The site on the MmcQ/YjbR family DNA-binding protein posed a problem of mixed chemistry. Acidic and basic side chains lay among exposed hydrophobic groups, on a surface built largely from helices and loops, so a nanobody had to cover nonpolar patches while compensating the charges that it removed from water. All structures and outcomes described here were computed, and none was tested at the bench.

The target sequence was: MVAVTVIDAEEVRRIALSLPQTVEKEAWSMPTFRVAGKMFVTVPDDQTSFAVRCPRYERTELIAAEPEKFWVPPHEASSAWVRVRLSALEDLDELRDILVDSWRQAAPDRLVEAFPTPEPGTGTDTGTGTEKD

The starting nanobody was: QVQLQESGGGLVQPGGSLRLSCAASGFTFSKTRMSWVRQAPGEGREWVSSIGQDGNLKFYAKSVKGRFTIARDNVKNTLYLLMDSLKSDDTAVYYCAKYSSGDDGGIDSWGQGTQVTVSS

This is the structural model for those sequences.
Amino acid sequence: MVAVTVIDAEEVRRIALSLPQTVEKEAWSMPTFRVAGKMFVTVPDDQTSFAVRCPRYERTELIAAEPEKFWVPPHEASSAWVRVRLSALEDLDELRDILVDSWRQAAPDRLVEAFPTPEPGTGTDTGTGTEKD
Amino acid sequence: QVQLQESGGGLVQPGGSLRLSCAASGFTFSKTRMSWVRQAPGEGREWVSSIGQDGNLKFYAKSVKGRFTIARDNVKNTLYLLMDSLKSDDTAVYYCAKYSSGDDGGIDSWGQGTQVTVSS
């Protein structure tokens, strides 16, 4: 039997809160997740998507490459954030990678330095394999 | 004092493979989002791929997805682009690019580039 893993807003919350010194605060009647007072994830009301930090120049390219996954509402165009559709994610590892990347953009240097990064050349090298870091 | 030095380019036949490397210094590489950008003669710069700080989050332009693989080695401060199934449209100078550590997330530094030429 294969366990079906649901990629939904509850998993966004669970993974975000697993990151060092992350706290949840409600803002605009929706959950936001913060480290050292800086938001790095929000979950909009319909809970079909979430938003993470993303450089504006890269966001344009991501949307062009994967419009089913990435988007930005017009009122957020001046921000350095991108919306991600939960239904377009392949697995929880992808979700975690996106959330960790946003957390690293917001977190103080000391927390980022203490947070483990994959070691190159370990048994987890993914150059041709399918395992993840 | 930021230095980015690309290498590994060359002349290759269509369908061939190349591995590009970029040696980085003058900044904290392991805390920096990196990308590959290319420029064909007479054209503007084209984003190819980006990679997050820890090497897990990777993004690709539609034109290269499935053929190119971005990777990084944070111990050796080196960025890689593994290029397979090369096409004539991939002919360009390839640049290693550093994202700003600032809040806007722009690209603030480039290497000198390495030429990739795909011709039959």

Residues were numbered sequentially along each chain, without an antibody numbering scheme. Each variant was made from, and compared with, the best design so far, termed the reference. Mutations were always in the binder.

The first variant combined G55→A + Y99→V. G55 in CDR2 had only grazed target D133, while Y99 in CDR3 had rested against target P55 and E58. Predicted binding was weaker, and the starting design remained the reference. A55 found no steady partner, V99 only brushed target Y57, and the binder shifted, losing the salt bridge from its D54 to target R104. Either the removal of the aromatic ring or the loss of glycine's backbone freedom could have been responsible.

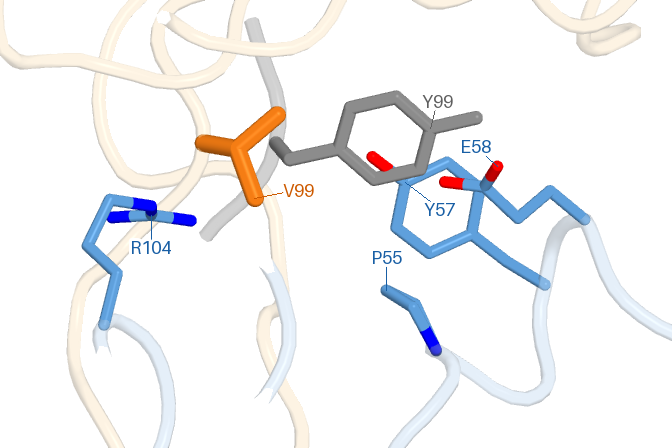
Y99→V is shown with target P55, Y57, E58 and R104, with the old side chain in gray, the new one in orange and target residues in blue. In every panel, a dashed line is a polar contact in that particular model; the text follows the consensus of the predictions, so the two can differ.

Q53→A shortened a CDR2 glutamine that had lain against target R104. The mutation was computed to be favorable and was carried forward. Alanine kept the contact with R104, and the binder settled into a different pose, in which its T28 hydrogen-bonded to target E113 and its framework residues V37 and W47 met target Y57. A methyl group apparently sufficed here, and removing the longer side chain may have allowed the repositioning.

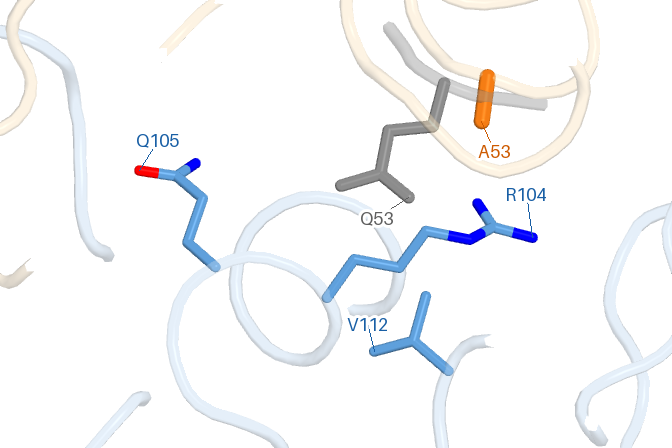
Q53→A is shown beside target R104, Q105 and V112.

In R33→H + G52→K + D104→W, the CDR1 arginine had formed salt bridges with target E58 and D101 and had packed against P55. Binder G52 had lightly touched target D101, and D104 in CDR3 had skirted target R56 and A80. Predicted binding was much weaker, and the variant was discarded. No reliable pose emerged. Histidine, shorter and mostly neutral, would be a poor substitute between the carboxylates, although the added bulk at the other positions may also have contributed.

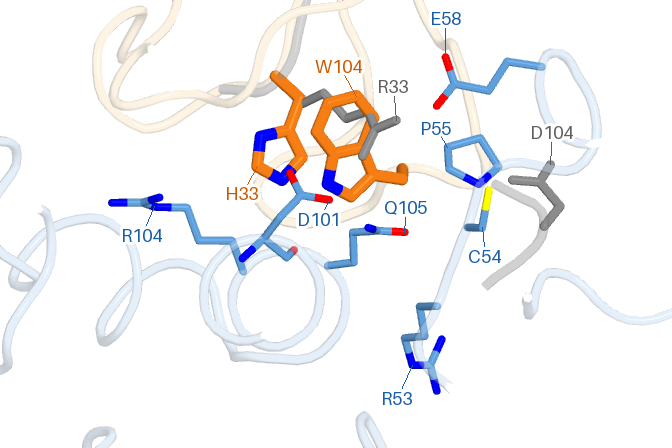
D104→W and R33→H are laid onto the earlier pose, among target residues including R53, P55, E58 and D101.

Y99→V + D108→T altered CDR3, where Y99 had packed against target P55 and hydrogen-bonded to E58, and D108 had lacked a steady partner. The pair strengthened predicted binding and gave the new reference. V99 packed against target Y57, which also gained a hydrogen bond from binder S35, while T108 made no lasting contact. A compact hydrophobic residue plausibly suited the tyrosine ring. However, the same valine had appeared in an unfavorable variant with a different companion mutation and background, so it could not be credited alone.

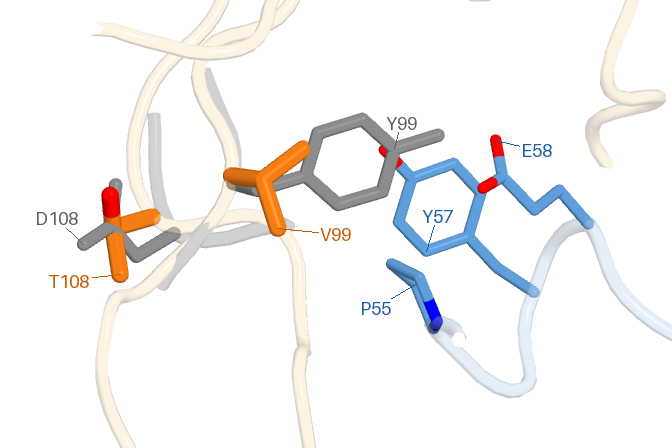
Y99→V and D108→T are shown with target P55, Y57 and E58.

K31→I + D54→E + G105→A changed all three CDRs. K31 had hydrogen-bonded to the backbone of target F115 and leaned on T117, D54 had sat near the like charge of target D97, and G105 had grazed target P55 and Y57. Predicted binding was stronger, and all three mutations entered the reference. In a shifted pose, I31 packed against target V112 and E113, while A105 just reached target R56. E54, although still near target D97, formed salt bridges with R96 and R104 and lay against T117 and P118. Glutamate's longer reach and isoleucine's nonpolar surface were both plausible contributors, but their effects were not separated.

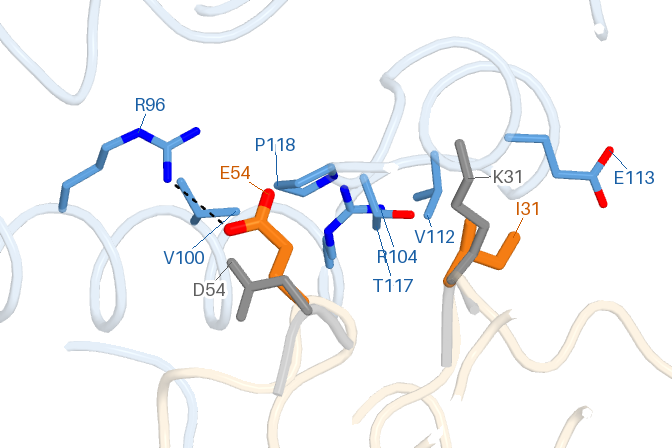
D54→E and K31→I are shown with target R96, V100, R104, V112, E113, T117 and P118.

A105→D placed a carboxylate in CDR3, where alanine had made glancing contact with target R56. Predicted binding was essentially unchanged, and alanine was retained. The aspartate formed no stable pair with the arginine. The packing of binder V99 on target Y57 and the salt bridge from binder D103 to target R53 both disappeared, and the contacts did not explain why this cost so little.

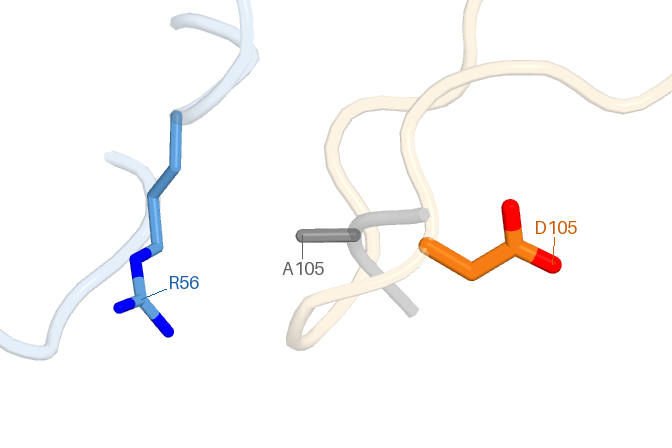
A105→D is shown with target R56.

The next variant was L57→K + G102→L. L57 in CDR2 had packed against D97, I98 and D101 on a target helix, whereas G102 in CDR3 had scarcely touched target R53 and Q105. The combination was computed to be strongly unfavorable and was dropped. K57 only skimmed target D97 and D101, L102 made marginal contacts, and the binder moved, breaking the hydrogen bonds from its S35 and W47 to target Y57 and E58, respectively. Despite its acidity, this stretch of helix probably suited a nonpolar partner that could cover I98, though stiffening of CDR3 may have shared the blame.

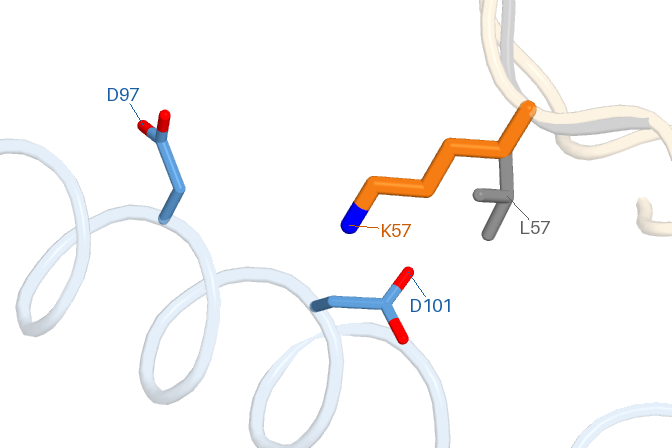
L57→K is shown with target D97 and D101, with the old binder laid onto the new pose.

S35→F + A105→L enlarged two small residues, the CDR1 serine that had hydrogen-bonded to target Y57 and the alanine at the edge of target R56. Binding was predicted to be far weaker, so the reference stood. F35 lay against target E58 and L105 grazed target Y57, while binder W47 lost its hydrogen bond to E58 and binder V99 its packing on Y57. The likeliest explanation was that a bulky ring, unable to donate a hydrogen bond, disrupted this polar cluster, although it was not tested alone.

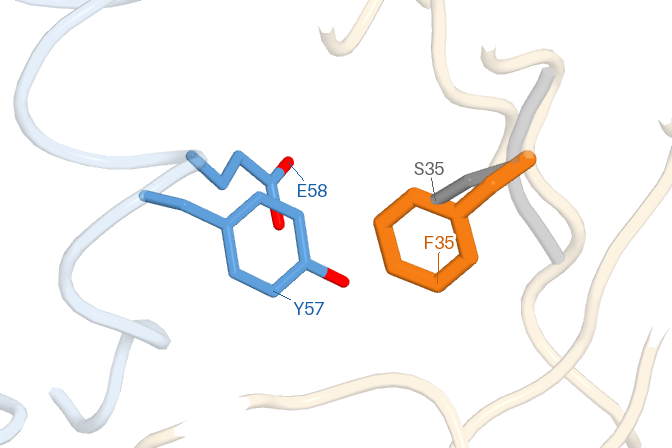
S35→F is shown beside target Y57 and E58.

R33→N replaced only the arginine that had bridged target E58 and D101 and rested on P55. This mutation was computed to be highly unfavorable and was not kept. The binder could no longer be placed with confidence. Because nothing else had changed, the loss was attributable to position 33, where a short, neutral amide presumably could neither span the acidic residues nor offset their charge.

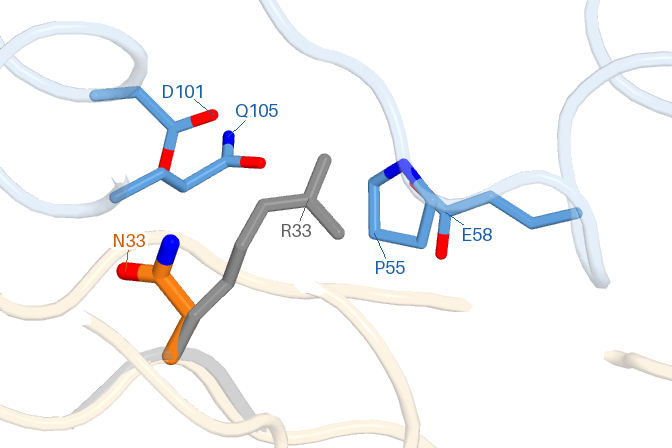
R33→N is laid onto the earlier pose, with target P55, E58, D101 and Q105.

F59→P exchanged the CDR2 phenylalanine that had covered target L62 and F70. Predicted binding became much weaker, and phenylalanine stayed. There was no dependable pose from which to read new contacts. Proline would both remove the aromatic ring from a hydrophobic patch and constrain the binder's backbone, and either effect could have accounted for the result.

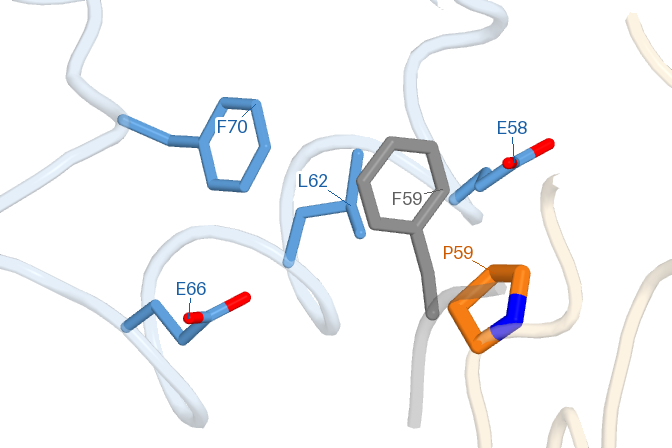
F59→P is shown with target E58, L62, E66 and F70.

T28→N + N56→R + S101→T involved one residue from each CDR, which had lightly touched target E113, D97 and Q105, respectively. The variant was computed to be about neutral and was not adopted. N28 remained peripheral, T101 packed against target Q105, and R56 formed a salt bridge with target D97. However, the new arginine also approached the like charge of target R96, which lost its salt bridge to binder E54. Gains and losses among these neighboring charges may have cancelled.

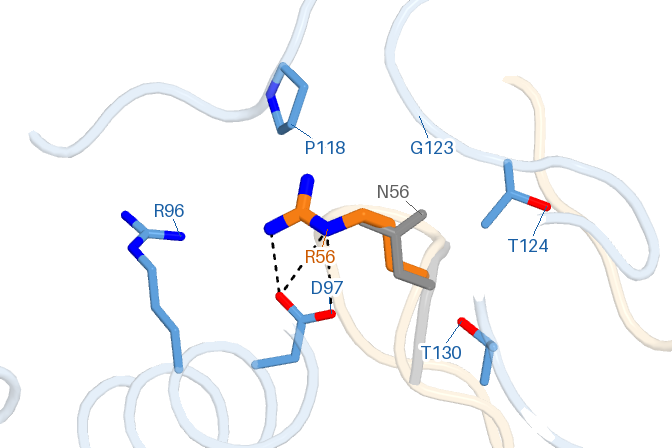
N56→R is shown with target residues including R96, D97 and P118.

S30→K + R33→N + F59→L altered a CDR1 serine that had brushed target T117, the arginine paired with target E58 and D101, and the ring over target L62 and F70. Much weaker binding was predicted, leaving the reference in place. The complex had no trustworthy pose. Since R33→N had produced such a loss by itself, the variant revealed little about lysine at position 30 or leucine at 59.

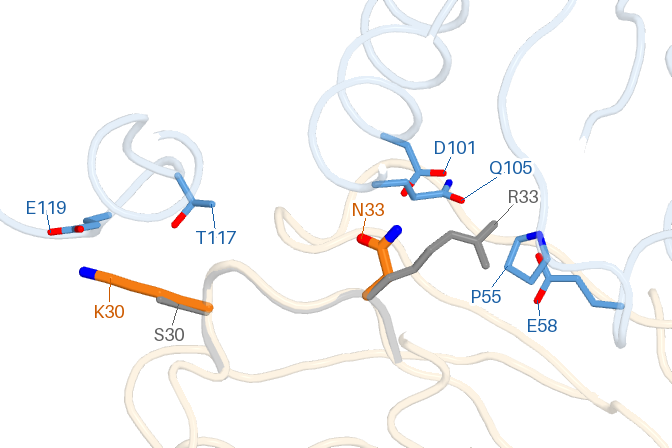
R33→N and S30→K are laid onto the earlier pose, with target P55, E58, D101, Q105, T117 and E119.

V99→I added one carbon to the CDR3 side chain that had packed against target Y57. Predicted binding stayed about the same, and valine was kept. Isoleucine made the same contact, suggesting that either branched aliphatic residue could serve beside the ring.

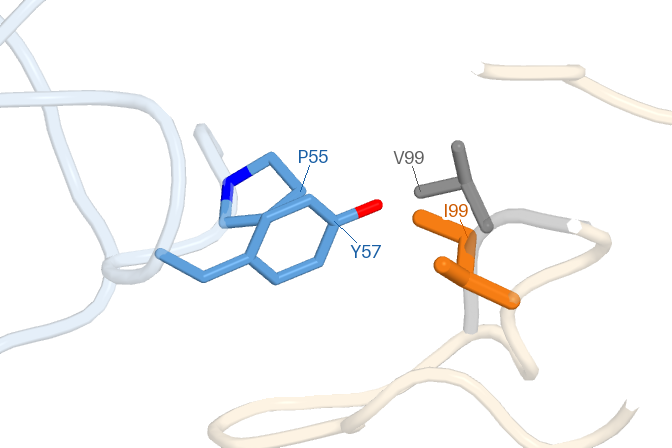
V99→I is shown with target P55 and Y57.

In A53→R + E54→D + A105→G, A53 had rested on target R104, E54 had formed salt bridges with target R96 and R104, and A105 had grazed target R56. The set was computed to be strongly unfavorable and was set aside. Binder R53 hydrogen-bonded to target T117 and the backbone of F115 and P116, but D54 lacked the salt bridges and G105 remained marginal. Binder R33 also came close to the like charge of target R104, and binder W47 lost its hydrogen bond to target E58 and its packing on L62. The new loop contacts apparently could not make up for these disturbances.

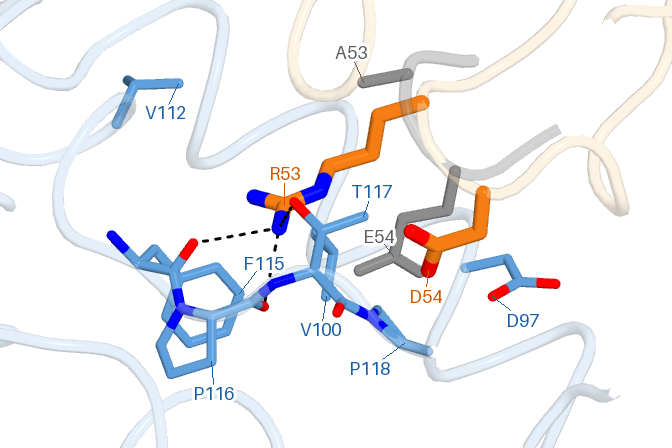
E54→D and A53→R are shown with target residues including D97, F115, P116, T117 and P118.

G52→E + V99→W replaced the CDR2 glycine that had skimmed target D101 and the valine against target Y57. Predicted binding was far weaker, and neither mutation was retained. No confident placement was obtained. Glutamate might have been repelled by target D101, or tryptophan might have crowded Y57. Variants with either charge at position 52 had fared badly, which would also fit a lack of room, although both carried other mutations.

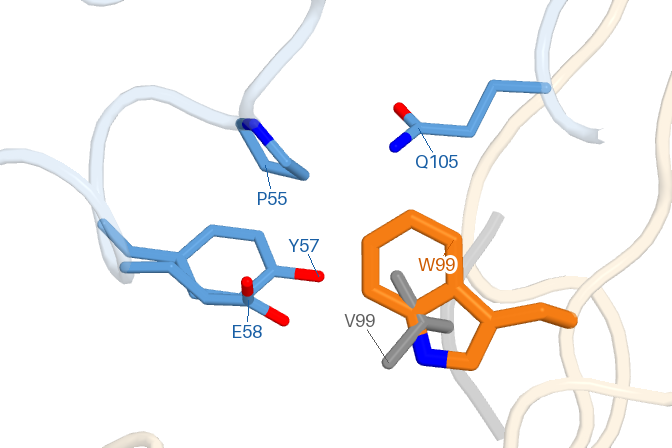
V99→W is shown with target P55, Y57, E58 and Q105.

The best design overall carried K31→I + Q53→A + D54→E + Y99→V + G105→A + D108→T. Its interface was modelled with confidence, and its predicted binding was much stronger than that of the starting nanobody.

Its sequence was: QVQLQESGGGLVQPGGSLRLSCAASGFTFSITRMSWVRQAPGEGREWVSSIGAEGNLKFYAKSVKGRFTIARDNVKNTLYLLMDSLKSDDTAVYYCAKVSSGDDAGITSWGQGTQVTVSS

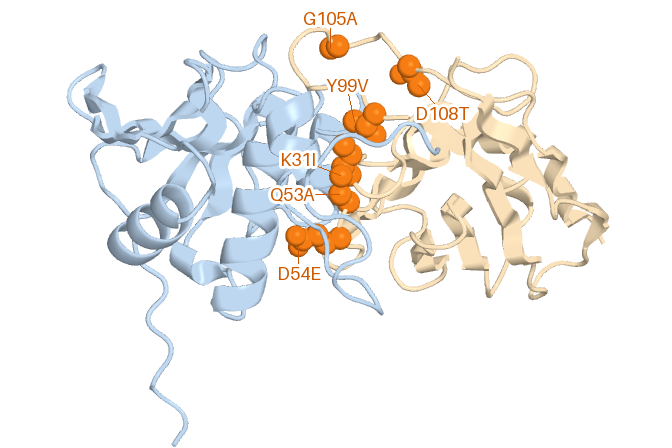
The whole final complex is shown with the target in pale blue, the binder in pale orange and the side chains that differ from the start as orange spheres.

Taken together, the predictions favored a binder that paired the target's charges while covering its hydrophobic patches. The clearest preferences, each isolated by a single mutation, were arginine at 33 between target E58 and D101, phenylalanine at 59 over target L62 and F70, and a small residue at 53 against target R104. Combined mutations gave less direct support for glutamate at 54 reaching target R96 and R104, leucine at 57 on target I98, and isoleucine at 31 beside target V112. Around target Y57 and E58, the favored arrangement had valine or isoleucine at 99 and preserved the hydrogen bonds from binder S35 and W47.

The predictions disfavored a short, neutral residue at 33 and proline at 59. More tentatively, they argued against bulk at 35, large charged residues at 52, and lysine at 57. New salt bridges or hydrogen bonds brought no predicted gain in variants that also gave up the existing charge pairing at position 54.